Mutations in a minibinder against 3-dehydroquinate dehydratase

Target, bacterial 3-dehydroquinate dehydratase: MNDLNSSSILLLNGPNLNLLGEREPLIYGTKTLVELEKSLTIRAKGLGYRLITKQSNSEGCLIDLIQRFRHGTDQSAAGIIINPAAYTHTSVAIRDALIAAKLPSIEVHISQLAKRESFRQKSLISDVVLGTVSGFGLYGYELALLALVNHLEDV

Starting minibinder: GKVRTITVPFVTRSGREYRVVVNYRKTKKGIVLVSLRLVDKNGNVLGQLKLNKPVKGKPNVTSSVKNPVSEEADILLKFLEALREALKRAAASN

Backbone model:
């Protein structure tokens, strides 16, 4: 009953990911964010975890969510899956929030096929998280979930 | 431990060739996953999981896709099957 907070995983999606299924379907596919969240929630539940899903275009809102669910609070998640979208390349603030949260985290990127701009090749996040998944499209979220749960249930 | 590599090829229903490349270490406690990659026949990395901290134990990898309706779904199904085989071989190795 009250174990839901100790068994939860926070899924954070950064800017513009609310438009999945609409923009650049050759790059991102046609599945909407809501469809992704529903399917991943079902998968997480089957693994014994409640998935908390949040999306924001605001750097500050993403930071506040990371802080809200950080280690050592009544609201602590067990871990984080984050697609920071464009903030991947620009946000020291999200990087620092993830460090301060002290939760195992997996960074996700949807597409390798659209990486033509040089400024999208460097991540400010990748060296402070447990791991990074890229290039599997939306299925990368499932791989991130499996990797995170495997870490949490380390035998 | 020394990083070891296992490669498992697969072919989609459309005939496209891929392989899963798994890098791992074997320790007294079991397998430590370092990375895994989905690679096409030309060597291009199409997808990657890279871990900064070792994942101990054998990941529970299952496939629930039964009748893939797209090339992407077929790639995922076959990738997961190949990954499961690679991890099985890694666990069995000495």
């Amino acid at each position: 009953m009250n174990d839901l907070n100790s068994s939860s995983i926070l899924l954070l999606n950064g800017p513009n990911l609310n438009l999945l299924g609409e923009r650049e379907p050759l790059i991102y596919g046609t599945k909407t964010l809501v469809e992704l969240e529903k399917s991943l929630t079902i998968r997480a539940k089957g693994l014994g975890y409640r998935l908390i899903t949040k999306q924001s275009n605001s750097e500050g809102c993403l930071i506040d969510l990371i802080q809200r669910f950080r280690h050592g609070t009544d609201q602590s998640a067990a871990g984080i899956i984050i697609n920071p979208a464009a903030y991947t390349h620009t946000s020291v603030a999200i990087r620092d929030a993830l460090i301060a949260a002290k939760l195992p985290s997996i960074e996700v990127h949807i597409s390798q096929l659209a990486k033509r701009e040089s400024f999208r090749q460097k991540s400010l996040i990748s060296d402070v998280v447990l791991g990074t998944v890229s290039g599997f499209g939306l299925y990368g979220y499932e791989l991130a979930l499996l990797a995170l749960v495997n870490h949490l249930e380390d035998v | 431990g020394k990083v070891r590599t296992i490669t498992v090829p697969f072919v989609t229903r459309s005939g496209r060739e891929y392989r899963v490349v798994v890098n791992y270490r074997k320790t007294k406690k079991g397998i430590v996953l370092v990375s895994l990659r989905l690679v096409d026949k030309n060597g291009n990395v199409l997808g990657q999981l890279k871990l900064n901290k070792p994942v101990k134990g054998k990941p529970n990898v299952t496939s629930s896709v039964k009748n893939p309706v797209s090339e992407e779904a077929d790639i995922l199904l076959k990738f997961l099957e190949a990954l499961r085989e690679a991890l099985k071989r890694a666990a069995a190795s000495n």

All structures and effects on binding were computed, by modelling each complex and scoring its interface, and none was measured.

1. L38D+L49S was far inferior by the score to the starting design, which remained the parent. The two strand leucines had rested against the target, L38 on F136 and L49 on V133, and the candidate could not be placed reliably. A charged aspartate and a small polar serine probably made poor partners for these nonpolar side chains.

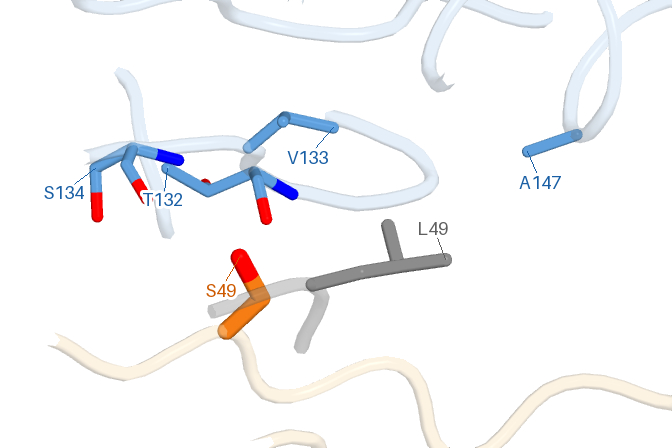
L49S overlaid on the parent's pose near target T132, V133, S134 and A147, with the old side chain gray, the new one orange and target residues blue. These views use one predicted model apiece and draw its polar contacts as dashes; the discussion ignores those that don't recur across predictions.

2. E72L scored as inferior to the parent. The binder's helical E72 had made no consistent contact with the target, yet with leucine there the binding mode became uncertain. The parent's contacts did not explain the loss.

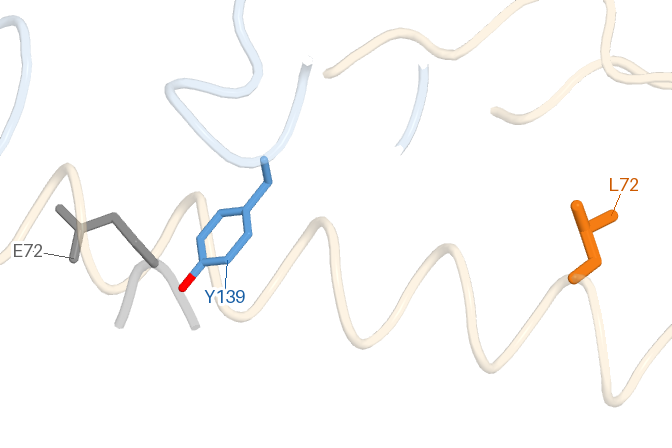
E72L superimposed on the parent's pose, beside target Y139.

3. L38W+K53I was inferior by the score. Binder L38 had touched target F136, and binder K53 had lain against target L130; the candidate had no dependable placement. Tryptophan may have been too bulky, or branched isoleucine a poor substitute for lysine's long, flexible chain, but the effects were not separated.

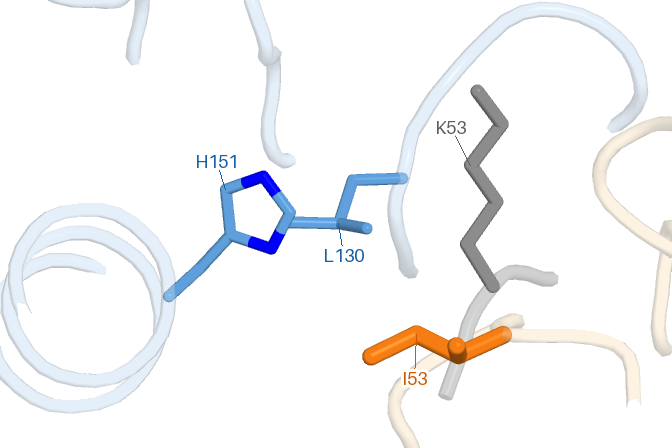
K53I with target L130 and H151.

4. F79W gave a candidate inferior in score. From the binder's helix, F79 had met target F136, whereas the tryptophan version could not be docked with confidence. Both residues are aromatic, so the size or shape of the ring probably mattered.

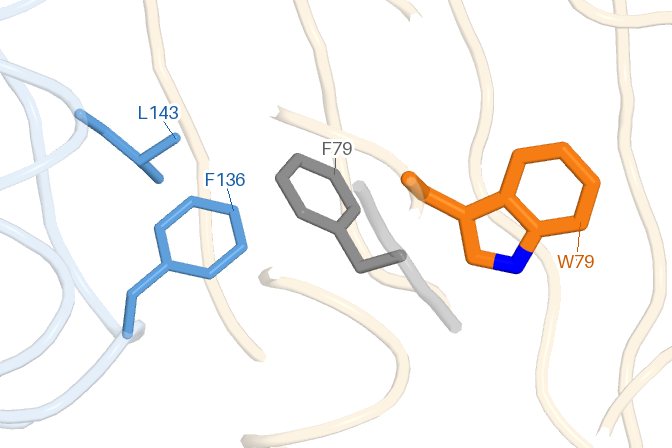
F79W laid onto the parent's pose, near target F136 and L143.

5. K50I+L80I was superior by the score and became the parent. Binder position 50 kept its main-chain hydrogen bond with target T132, and isoleucine's preference for strands may have steadied that pairing. In the helix, I80 reached target Y139, where L80 had lacked a regular partner. Binder F79 also gained contact with target Y139, and binder P59 with target L146. Either mutation could have supplied the advantage.

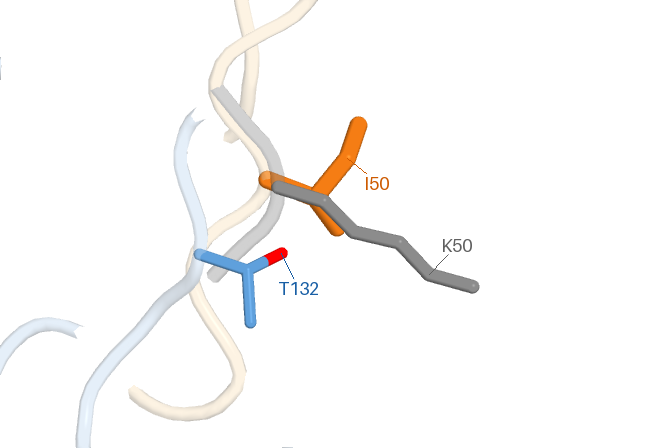
K50I beside target T132.

6. With Q48L+N60K, the score was inferior to the new parent's. Binder position 48 retained its backbone pairing with target S134. The binder's loop residue N60 had formed a backbone hydrogen bond to target R43, whereas K60 only grazed target L146, and binder F79 lost target Y139. These losses may explain the decline, though neither mutation was tested alone.

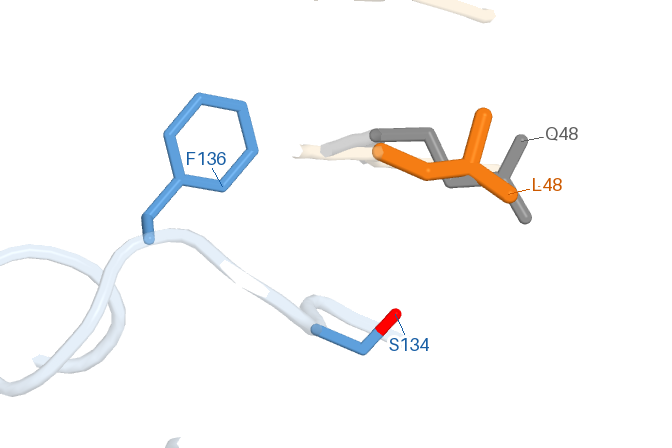
Q48L with target S134 and F136.

7. G47N+N52L proved far inferior by the score. Binder N52 had hydrogen-bonded to the backbone of target S126 and V129, besides pairing with and leaning on target L130. Binder G47 had skimmed target S134, G135 and F136. No convincing complex emerged, perhaps because leucine's side chain cannot form hydrogen bonds, or because there was little room for a side chain at 47.

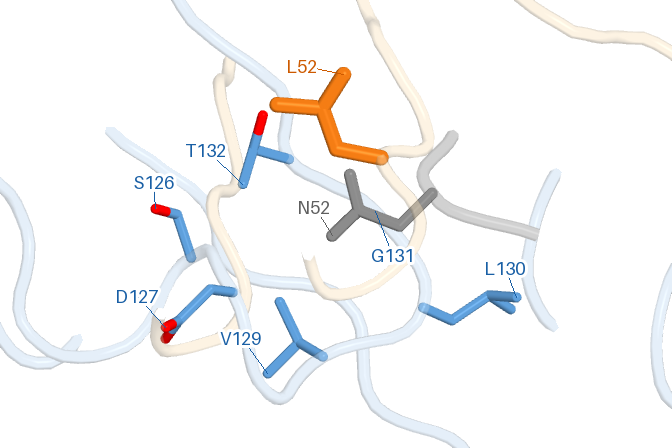
N52L overlaid on the parent's pose, among target S126, D127, V129 and L130.

8. By the score, L36P was far inferior. Binder L36 had sat against target F136, and the proline variant found no reliable position. Proline lacks a backbone NH and fits strands poorly, so it probably distorted the binder's sheet as well as removing a nonpolar contact.

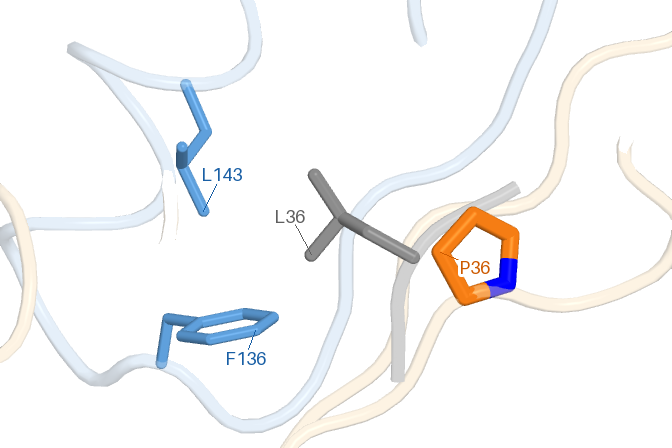
L36P near target F136 and L143.

9. G47Q+G57K also scored as far inferior. Binder G47 had lightly touched target S134 to F136, while G57, in a binder loop, had no lasting contact. The candidate's placement was unresolved. Glycine permits close approaches and unusual turns, and either could have been lost. Both replacements of G47 fared badly, but each came with another mutation.

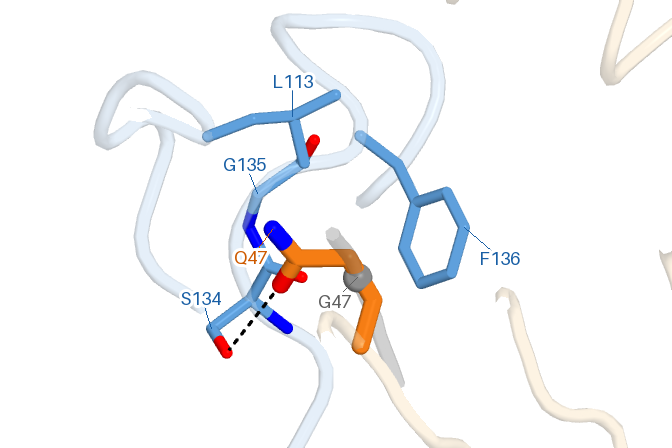
G47Q with target L113, S134, G135 and F136.

10. The V45Y+I80W candidate was inferior by the score. Binder V45 had not consistently engaged the target, while I80 had lain against target Y139. Tryptophan might have crowded that site, but with no trustworthy model of the complex, an effect of the loop tyrosine remained just as possible.

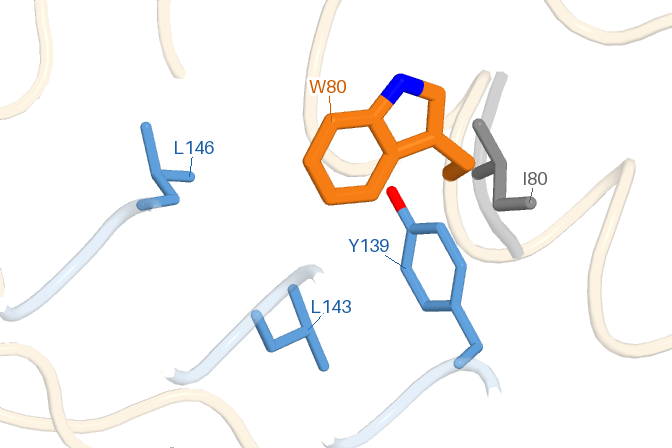
I80W superimposed on the parent's pose, near target Y139, L143 and L146.

11. L49S+V55H received a far inferior score. In the parent, L49 had covered target V133 and L143, and V55 had met target N150; the candidate settled into no clear binding mode. L49S had now appeared in two far inferior pairs, which suggested, without proving, that this strand position needed a sizeable nonpolar side chain.

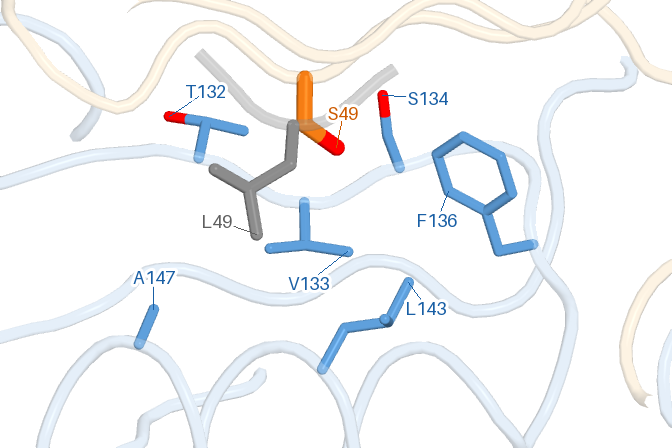
L49S with target V133, F136, L143 and A147.

12. L36F+L76F was far superior by the score and was carried forward as the parent. Binder F36 kept the contact with target F136 and added L143. Binder L76 had touched target Y28 and Y139, whereas F76 lay against target Y139, E142 and L143. The binder shifted: its L51 and V55 gained target L130, and its K58 gained target N150. Meanwhile its P59 left target L146, and its F79 and I80 left target Y139. The two rings plausibly filled the space around target L143 better than the leucines had, though their shares of the gain were unknown.

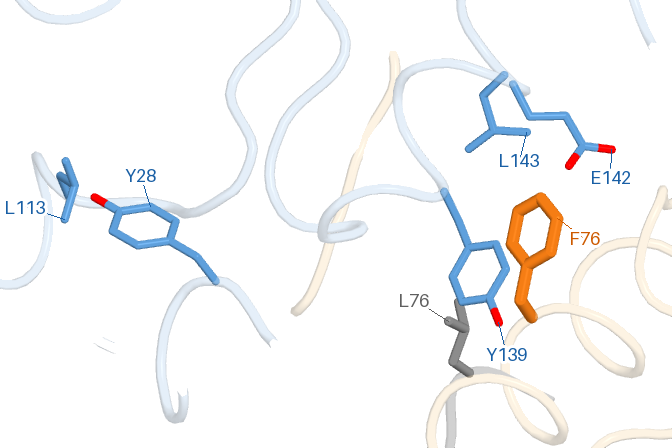
L76F among target Y28, L113, Y139, E142 and L143.

13. Against this parent, L51H+F79Q was far inferior in score. Binder L51 had contacted target L130, and binder F79 had spanned target F136 and L143. The candidate could not be positioned with any certainty. Both mutations put more polar groups against nonpolar surface, which probably cost favorable packing.

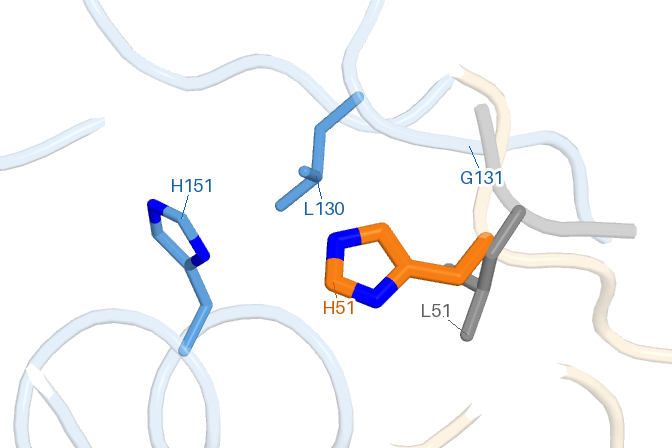
L51H near target L130, G131 and H151.

14. I50Q+F76D came out far inferior by the score. Binder I50 had paired with target T132 through the backbone, and F76 had covered target Y139, E142 and L143. No credible arrangement was predicted afterward. Aspartate was the likelier cause, since it removed the ring and could have brought a negative charge near target E142, while glutamine could in principle keep a backbone bond.

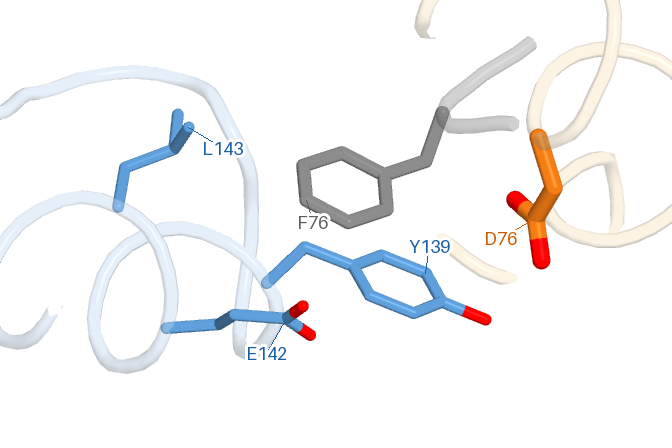
F76D laid onto the parent's pose, beside target Y139, E142 and L143.

15. For L46Y+K56N, the score was far inferior. Binder L46 had only brushed target Q112 and G135. Binder K56 had made a backbone hydrogen bond to target N150 and lain against target D154, forming a salt bridge with it. The candidate's docking was uncertain. Neutral asparagine could not preserve that charge pair, but the tyrosine might equally have been responsible.

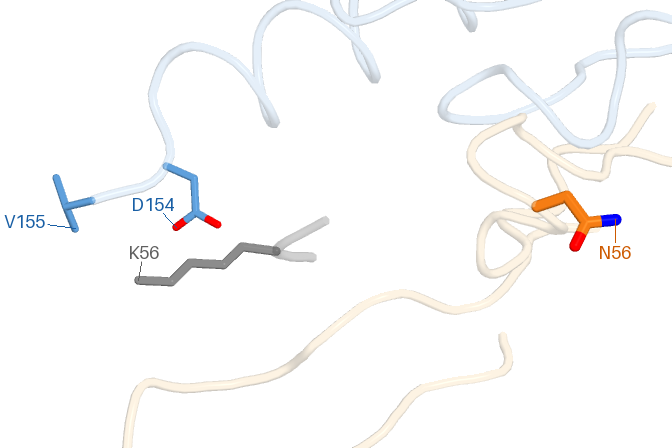
K56N overlaid on the parent's pose, near target D154 and V155.

16. F76I alone was far inferior by the score. I76 kept target Y139 but no longer reached E142 or L143. Elsewhere, binder L51 lost target L130, binder K58 lost target N150, and the backbone hydrogen bond of binder T62 moved from target R43 to Y139. Binder I80 regained target Y139, which did not compensate. Nonpolar character was evidently insufficient at 76, and the reach and flat face of the ring probably mattered.

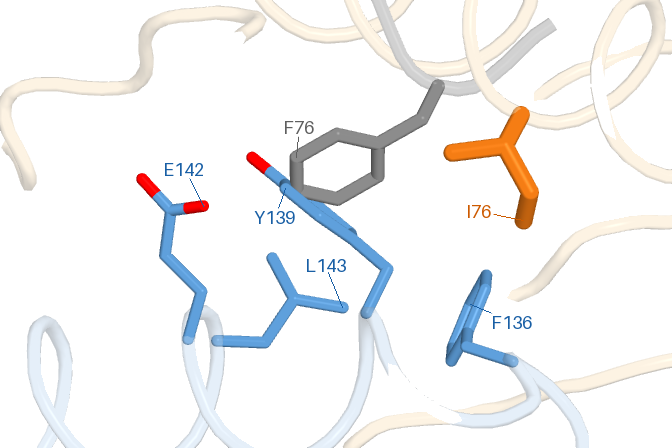
F76I with target F136, Y139, E142 and L143.

17. L46F scored as far inferior. Binder L46 had made glancing contact with target Q112 and G135, and F46 retained only the touch on G135. So small a change did not explain so large a drop. The result did suggest that the aromatic residue at 46 could have contributed to the outcome of L46Y+K56N.

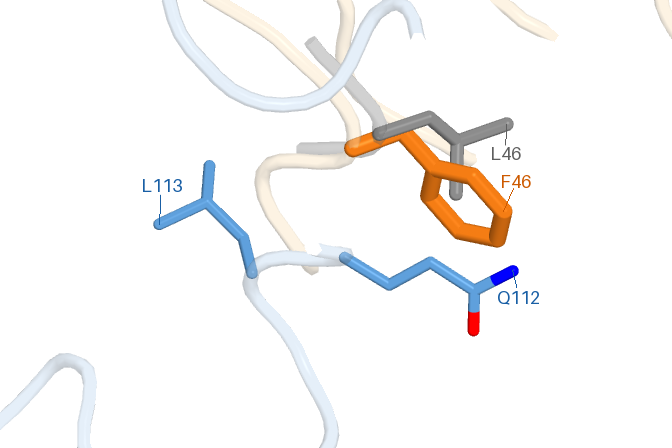
L46F near target Q112 and L113.

18. V32Y was superior by the score and was kept. On a binder strand, V32 had no regular target partner, while the longer tyrosine rested against target D154 and hydrogen-bonded to it. Binder K29 gained a salt bridge to the same aspartate, and binder V55 reached target A147. Binder T62 lost a hydrogen bond to target R43, though its backbone bond remained. A ring tipped with a hydroxyl appeared well suited to this acidic site.

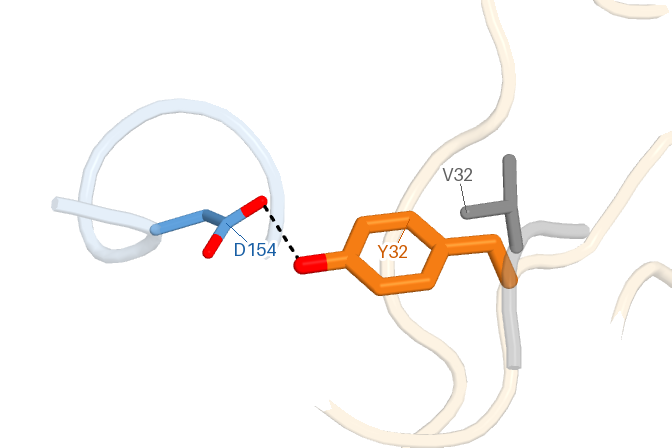
V32Y beside target D154.

The best design carried V32Y+L36F+K50I+L76F+L80I, was far superior to the start by the score, and had a confidently predicted interface.

Final sequence: GKVRTITVPFVTRSGREYRVVVNYRKTKKGIYLVSFRLVDKNGNVLGQLILNKPVKGKPNVTSSVKNPVSEEADIFLKFIEALREALKRAAASN

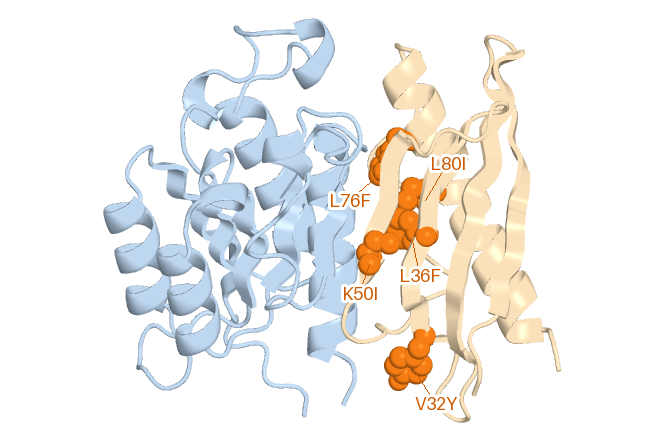
The final complex, with the target pale blue, the binder pale orange and the side chains that differ from the start as orange spheres.

For this target, the predictions favored a binder that combined backbone pairing with a closely fitted nonpolar face. Binder Q48, I50 and N52 paired with the main chain of target S134, T132 and L130, and the amide of N52 also bonded to the backbone of target S126 and V129. Phenylalanines at binder 36, 76 and 79, together with L38, covered target F136, Y139 and L143, with single mutations supporting phenylalanine at 76 and 79. The binder's aliphatic L49, L51 and V55 covered target V133, L130 and A147.

Around that face, the models favored a tyrosine at binder 32 and lysines at 29 and 58, facing the target's acidic D154 and E153. Binder K56, T62 and S64 added hydrogen bonds to target N150, R43 and E142, respectively. Glutamate was preferred to leucine at binder 72, which lay against target Y139 in the final model.

The predictions argued directly against proline at binder 36, phenylalanine at 46, isoleucine at 76 and tryptophan at 79. Less certainly, because the mutations came in pairs, they argued against replacing binder G47 or N52 and against putting polar or charged side chains at 38, 49, 51, 76 or 79.